# Substitutions in a minibinder against an isochorismatase-like domain-containing protein

The target is an isochorismatase-like domain-containing protein.

Target sequence: MPTAVHTPHSALLIIDVQVNVVAEAYEREQTIENINTALSRARAAGAPVVWVQHSEDGLERGSDGWAIVPELLPHEGELHVYKTYGDAFEDTDLEAQLDAKDVRTLVVCGAQTDFCVRSTIHSGLTRGFNVTLVGDAHTTDDLSGYGAPTPNRVVAHTNMYWAGQRAPGRKAAVVNAAEVEFV

Starting binder sequence: SDLEAEIYRGMHNMRYGLKDLKRGSTSAKKVKRALKKLKAMVEEAGNPELEKMFEHMERRFEEIEEELERRRQ

Co-folded model of the target and the binder:
Amino acid sequence: MPTAVHTPHSALLIIDVQVNVVAEAYEREQTIENINTALSRARAAGAPVVWVQHSEDGLERGSDGWAIVPELLPHEGELHVYKTYGDAFEDTDLEAQLDAKDVRTLVVCGAQTDFCVRSTIHSGLTRGFNVTLVGDAHTTDDLSGYGAPTPNRVVAHTNMYWAGQRAPGRKAAVVNAAEVEFV
Amino acid sequence: SDLEAEIYRGMHNMRYGLKDLKRGSTSAKKVKRALKKLKAMVEEAGNPELEKMFEHMERRFEEIEEELERRRQ
Repeated sequence: MPTAVHTPHSALLIIDVQVNVVAEAYEREQTIENINTALSRARAAGAPVVWVQHSEDGLERGSDGWAIVPELLPHEGELHVYKTYGDAFEDTDLEAQLDAKDVRTLVVCGAQTDFCVRSTIHSGLTRGFNVTLVGDAHTTDDLSGYGAPTPNRVVAHTNMYWAGQRAPGRKAAVVNAAEVEFV
Repeated sequence: SDLEAEIYRGMHNMRYGLKDLKRGSTSAKKVKRALKKLKAMVEEAGNPELEKMFEHMERRFEEIEEELERRRQ
């Protein structure tokens, strides 16, 4: 009989799509619309949805700026992870919650492309998960005045970078929201 | 250095402060006070890269203030 190893479950991770995190994000409205598309597909497939929220000085848990954006509506029974480091696995119960749902594939969207998203997709791959980045459903701020590339280049580079990632027995992939699948 | 690490953290926190200012959940007076403290640290460090980053942050503050003033008109 097939085992869970041959038919891994997948979960949608929505990273830090919070009022102050995405307030001035590159292509904010289109990105959130694409996140909603991936969210609808996850729900239709019965896949777990994990809402990740970050807090730190200046982004306090419970503040108006900390809240998930009003354009996204968590449903009762969906999972929540609260983090204080860039990597959503660091000092959180994320891995335990995924293991409890027999999840071995992460479908990742959110913000910021070059911070929490970057840290989390690498961490997931290292920890043994397959990691699909939703290529049109992550974004970042314009930090070019601080030495970063422009945000359109950060997003495009990250998609190119992630599509080329390799790991033994694990898969990295980039798939757009309209084509993302959950099992 | 410890001073430079503190400056990076302060600049990171200030970016949220600027978003709060634009949203109206903090005052320009509070943000200006925080910028003044950060400026003193940047001047103490003497690092040209941090100076450029801080100057950019000051310009963002000024742009937000100008935008908010236009909205009131």

All structures and effects on binding described here are computed predictions, not laboratory measurements.

## Met53 to Leu and His56 to Asn

Binder Met53 becomes Leu and His56 becomes Asn. Both original residues lie in helix 3 against target Tyr146, and His56 also meets target Gly145. This form is predicted to perform far worse than the starting design, which is retained. The variant cannot be placed reliably on the target; the shorter side chains may cover Tyr146 less well.

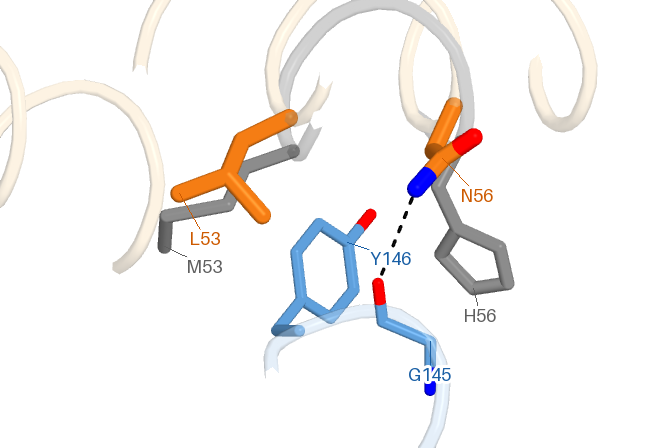
Met53 to Leu and His56 to Asn beside target Gly145 and Tyr146, with old side chains gray, new ones orange and target residues blue. Each close-up shows one of several predicted models, with close polar atoms joined by dashes; a bond that most other predictions lack is treated as absent in the text.

## Arg15 to Met and Met57 to Ala

Binder Arg15, reaching from helix 1 to target Leu143 and Tyr146, becomes Met, while Met57, touching the same tyrosine from helix 3, becomes Ala. The variant is expected to lose affinity and is set aside. Its binding geometry is uncertain, but disturbing two neighbors of Tyr146 is a plausible cause.

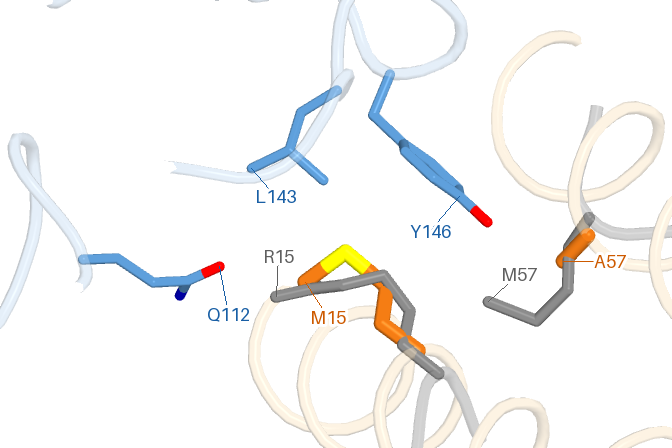
Arg15 to Met and Met57 to Ala, with target Gln112, Leu143 and Tyr146.

## Arg23 to Asn and His56 to Phe

In helix 1, binder Arg23 touches target Val19 and hydrogen-bonds to target Asn20. It becomes Asn, and binder His56, beside target Gly145 and Tyr146, becomes Phe. In the model, this variant binds far more weakly than the starting design and is dropped. No dependable complex emerges. Asn may lack reach and Phe lacks histidine's polar nitrogens, but the effects cannot be separated.

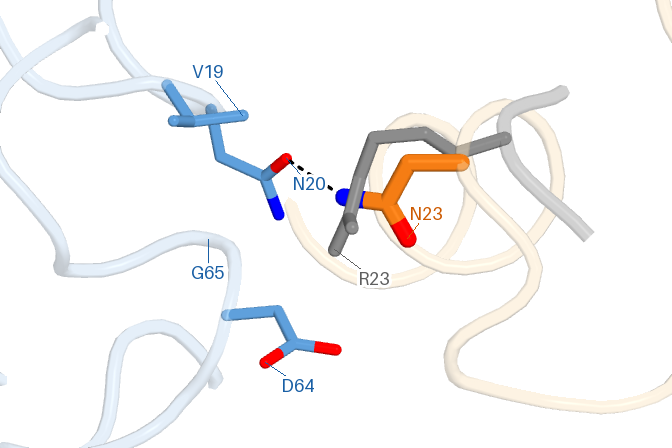
Arg23 to Asn, with target Val19, Asn20, Asp64 and Gly65.

## His12 to Asn and Tyr16 to Phe

Binder His12, hydrogen-bonded from helix 1 to target Glu56, becomes Asn. One turn along, Tyr16, nestled among target Asn20, Val21, Glu56, Gly58 and Leu59, becomes Phe. The resulting binder is predicted to grip about as firmly as the starting design, which stays in place.

Asn12 keeps the hydrogen bond and Phe16 keeps the same neighbors, although binder Arg15 loses contact with target Tyr146. This suggests that the ring at position 16 matters more than its hydroxyl.

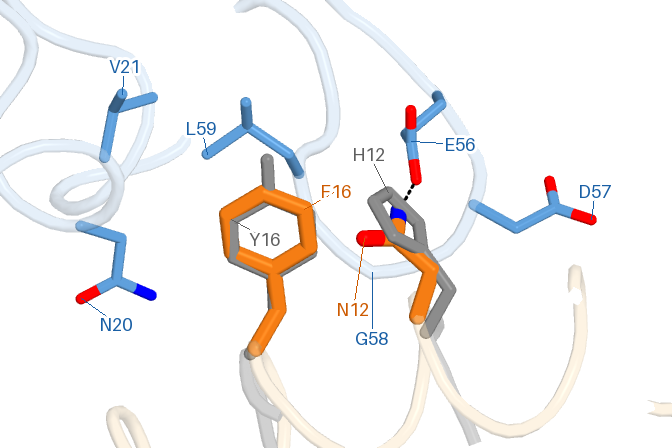
His12 to Asn and Tyr16 to Phe, with target Asn20, Val21 and Glu56 through Leu59.

## His12 to Arg and Leu68 to Val

Binder His12, the partner of target Glu56, becomes Arg, and Leu68, in helix 3 without lasting target contact, becomes Val. Predicted binding improves, and both substitutions are carried forward.

Arg12 rests against Glu56 and forms a salt bridge with it, while binder Lys19 loses its hydrogen bond to the backbone of target Val21. Val68 remains out of contact, so the charge pair is the likelier explanation, though it is not tested alone.

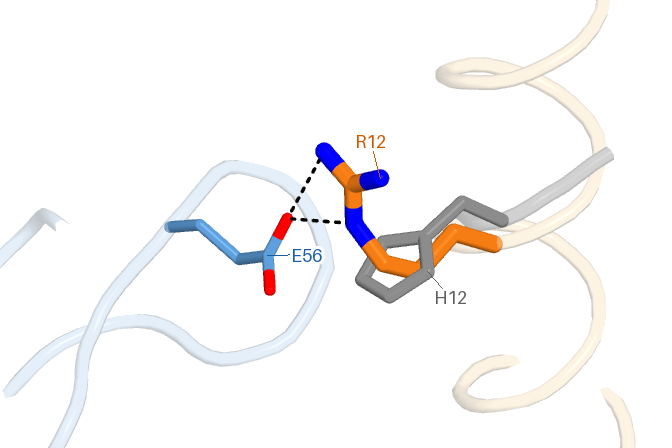
His12 to Arg, with target Glu56.

## Arg15 to Val and Arg23 to Asp

Binder Arg15, against target Leu143 and Tyr146, becomes Val, and binder Arg23, against target Val19 and Asn20, becomes Asp. This form is computed to perform far worse than the best design so far and is discarded. Its placement is unresolved. Both replacements are shorter, remove a positive charge and suit a helix less well, any of which could contribute.

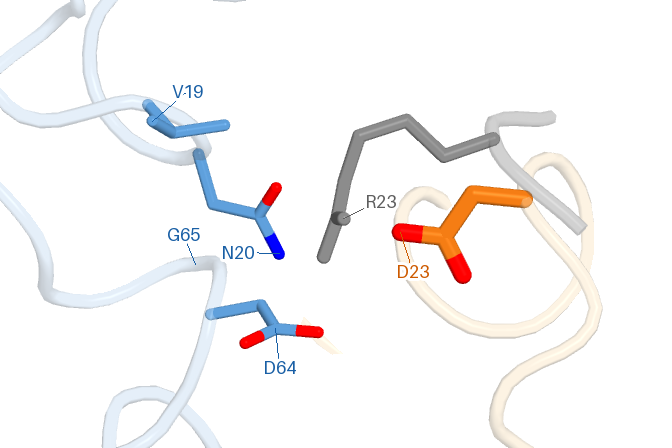
Arg23 to Asp, with target Val19, Asn20, Asp64 and Gly65.

## Tyr16 to Arg and Met57 to Tyr

Binder Tyr16, between target Asn20, Val21 and the Glu56 loop, becomes Arg, and binder Met57, on target Tyr146, becomes Tyr. The variant is expected to lose much of its affinity and is not kept. The model finds no reliable arrangement. A flexible, charged chain may replace the ring at 16 poorly, and Tyr57 may crowd the target.

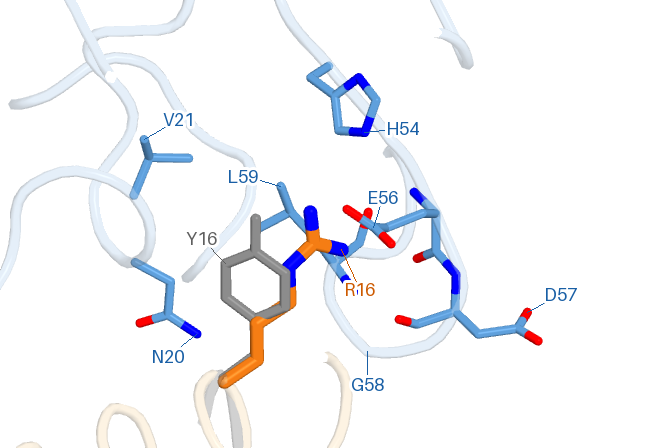
Tyr16 to Arg, laid onto the earlier design's pose, with target Asn20, Val21, His54 and Glu56 through Leu59.

## Gly17 to Arg and Met53 to Gly

Binder Gly17, in helix 1 with no persistent target contact, becomes Arg, and Met53, on target Tyr146, becomes Gly. This variant is predicted to bind more strongly than the best design so far and replaces it.

Arg17 only grazes target Gly58, and Gly53 has minimal contact with target Gly145 and Tyr146. Binder Tyr16 gains a backbone hydrogen bond to target Asn20. Replacing Gly17 may steady helix 1, and the Met53 side chain appears dispensable in this combination.

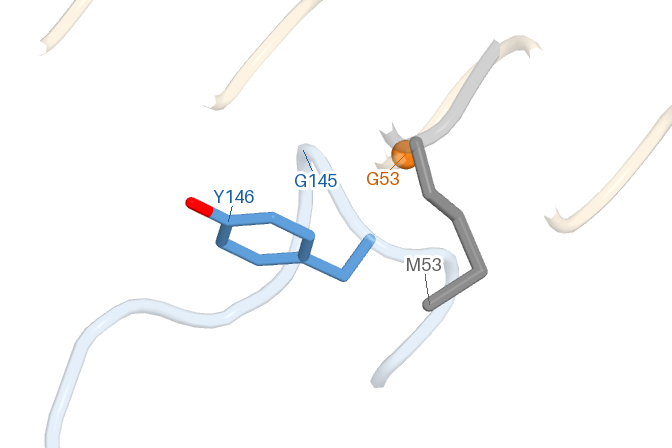
Met53 to Gly, with target Gly145 and Tyr146.

## Asn13 to Asp and Lys19 to Gly

In helix 1, binder Asn13 becomes Asp and Lys19 becomes Gly. Asn13 touches target Asp57, while Lys19 contacts target Asn20 and Ala23, hydrogen-bonds to the Asn20 backbone and forms a salt bridge with target Asp141. The pair yields a far looser predicted grip and is dropped. No trustworthy geometry results, but Gly cannot supply lysine's side-chain interactions, and Asp13 may repel Asp57.

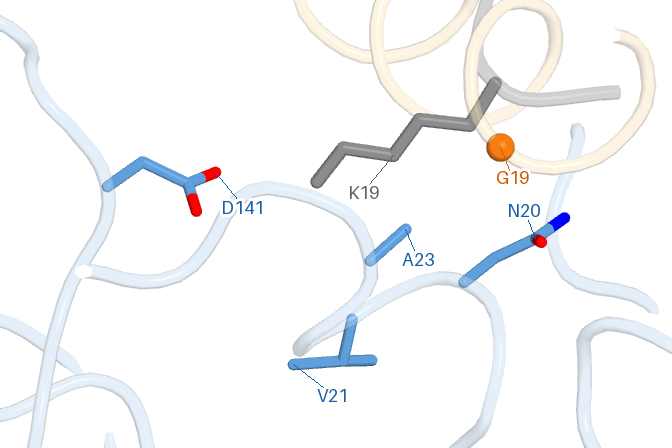
Lys19 to Gly, with target Asn20, Val21, Ala23 and Asp141.

## Arg12 to His and His56 to Leu

Binder Arg12, paired with target Glu56, reverts to His, and binder His56, on target Gly145 and Tyr146, becomes Leu. Computed binding worsens sharply, so neither is adopted.

His12 scarcely reaches Glu56, whereas Leu56 keeps both neighbors. Binder Arg15 and Met57 lose target Tyr146, and binder Arg23 loses target Val19. Arg15 instead bonds to target Gln112 and Asp141, and binder Arg17 settles against target Gly58. These gains apparently fail to offset the lost salt bridge and packing.

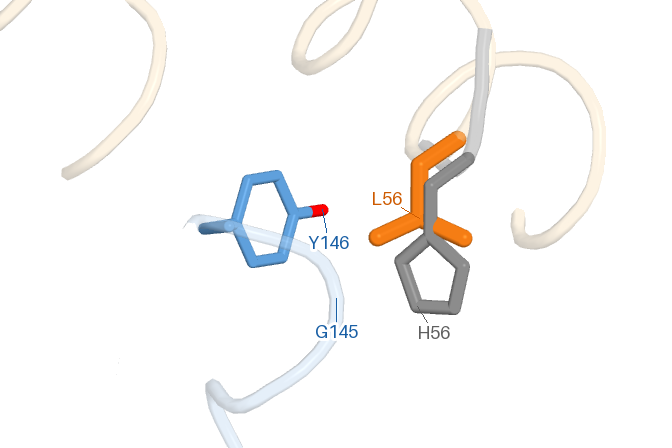
His56 to Leu, with target Gly145 and Tyr146.

## Arg23 to Ala and Lys52 to Gly

Binder Arg23, which engages target Val19 and Asn20, becomes Ala, and Lys52 in helix 3, which brushes target Gly145, becomes Gly. This form is predicted to perform worse than the best design so far and is set aside.

Ala23 makes no lasting contact, Gly52 stays marginal, and binder Tyr16 loses its backbone hydrogen bond to Asn20. Reduced bonding around Asn20 is a plausible cause, though another glycine could also loosen helix 3.

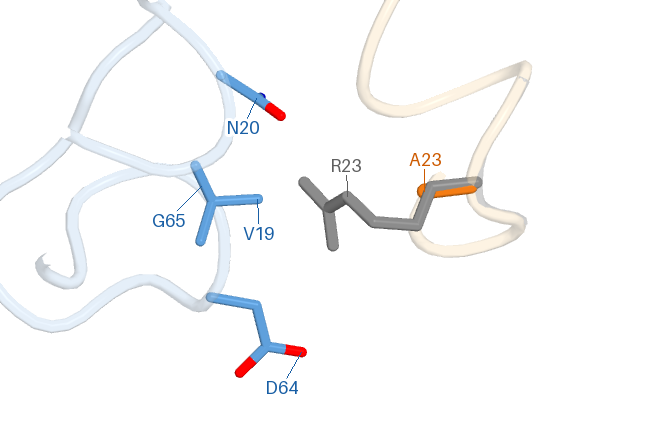
Arg23 to Ala, with target Val19, Asn20, Asp64 and Gly65.

## Arg12 to Lys and Arg15 to Asn

Binder Arg12, salt-bridged to target Glu56, becomes Lys, and binder Arg15, lying along target Leu143 and Tyr146, becomes Asn. The variant is expected to lose affinity and is not retained.

Lys12 preserves the salt bridge, but Asn15 only skims Leu143, and binder Tyr16 loses target Val21. Asn is probably too short to reproduce arginine's packing, although Lys12 may share responsibility.

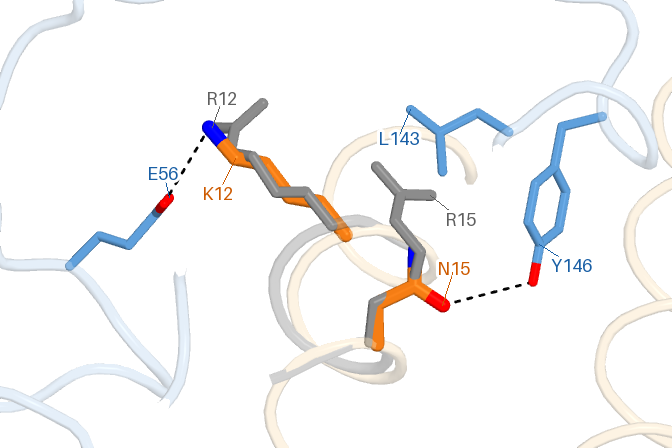
Arg12 to Lys and Arg15 to Asn, with target Glu56, Leu143 and Tyr146.

## Arg12 to Lys and Arg23 to Gln

Binder Arg12, at target Glu56, becomes Lys, and binder Arg23, at target Val19 and Asn20, becomes Gln. In the model, this variant binds far more weakly than the best design so far, which stands.

Lys12 keeps the salt bridge, while Gln23 makes only glancing contact with target Val19, Asn20 and Ala23. Binder Asn13 gains a hydrogen bond to target Asp57, but binder Tyr16 loses its backbone bond to Asn20 and its contact with target Val21. The losses again point toward the Asn20 region, without explaining the size of the drop.

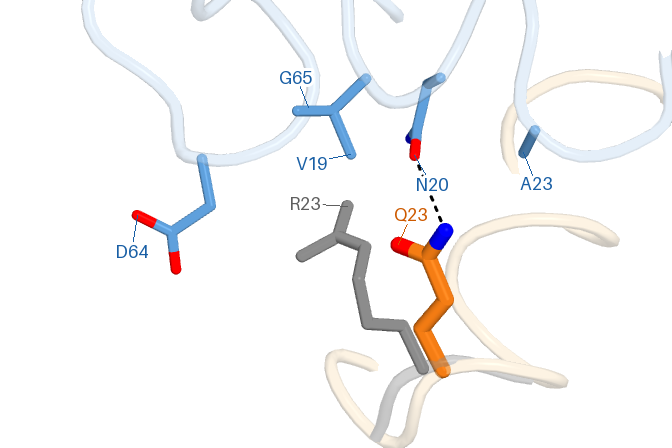
Arg23 to Gln, with target Val19, Asn20, Ala23, Asp64 and Gly65.

## Gly10 to Lys and Asn13 to Gln

Binder Gly10, in helix 1 without steady target contact, becomes Lys, and Asn13, against target Asp57, becomes Gln. The resulting binder is predicted to grip more firmly and becomes the best design so far.

Gln13 touches target Glu56 and Asp57 and hydrogen-bonds to Glu56, while binder Arg17 now rests on target Gly58. Glutamine's extra methylene may provide the reach. Lys10 makes no lasting contact but could stabilize the helix.

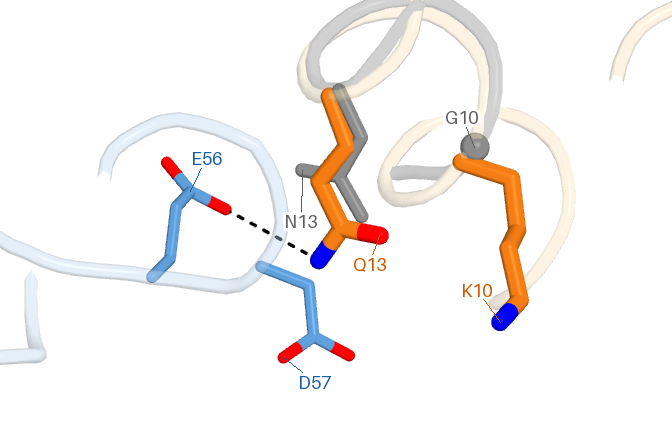
Gly10 to Lys and Asn13 to Gln, with target Glu56 and Asp57.

## Arg12 to His and His56 to Gln

Binder Arg12, salt-bridged to target Glu56, becomes His, and binder His56, on target Gly145 and Tyr146, becomes Gln. Predicted binding worsens greatly, and the variant is discarded. His12 touches target Phe115 instead of Glu56, and Gln56 retains only Gly145. Losing the charge pair, the Tyr146 contact or both could account for this.

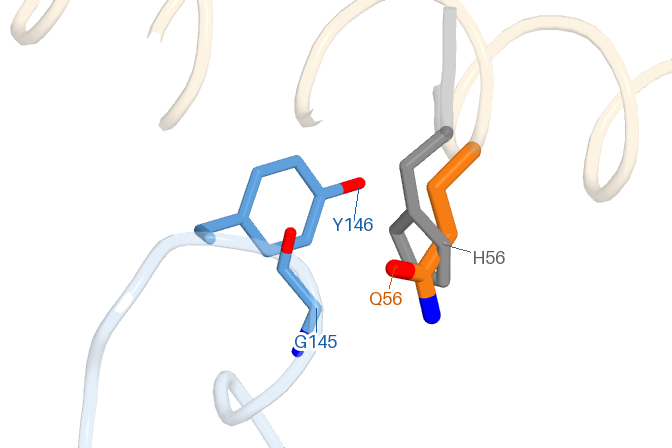
His56 to Gln, with target Gly145 and Tyr146.

## The resulting design

The best design overall carries Gly10 to Lys, His12 to Arg, Asn13 to Gln, Gly17 to Arg, Met53 to Gly and Leu68 to Val. It is predicted to bind far better than the starting design, with a confidently modelled interface.

Final binder sequence: SDLEAEIYRKMRQMRYRLKDLKRGSTSAKKVKRALKKLKAMVEEAGNPELEKGFEHMERRFEEIEEEVERRRQ

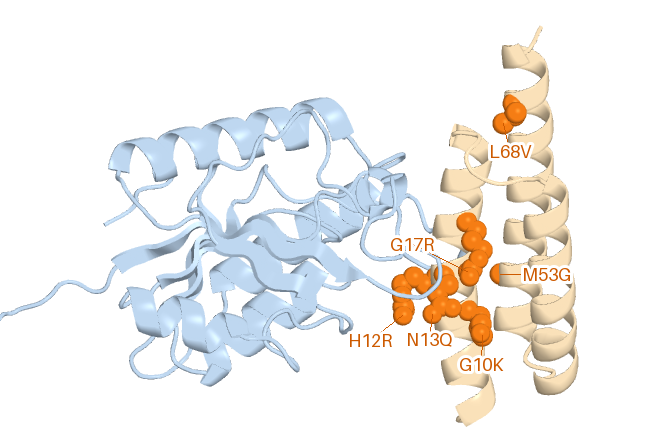
The whole final complex, with the target pale blue, the binder pale orange and side chains that differ from the start as orange spheres.

## What the predictions favor

Binder helix 1 carries most of the interface. Facing the target's acidic Glu56 and Asp57 loop, the predictions favor positively charged Arg12 and a long neutral amide, Gln13. Position 16 suits an aromatic ring, Tyr or Phe, between that loop and target Asn20 and Val21. Binder Lys19, Asp20 and Arg23 hydrogen-bond to target Asn20, and Lys19 also pairs with target Asp141. Binder Lys22 and Arg60 form salt bridges with target Glu24, though neither is varied.

Around target Tyr146, the favored binder packs the long side chains of Met11, Arg15 and Met57 together with the ring of His56. Position 53 can do without a side chain, and the improved designs replace the helix 1 glycines at 10 and 17 with Lys and Arg.

The predictions disfavor shortening binder Arg15 or Arg23, replacing His56 or Met57, and exchanging Arg12 for His or Lys. Variants containing Arg16, or Asp13 with Gly19, also fare poorly. Because every variant pairs two substitutions, these preferences for individual positions remain inferences.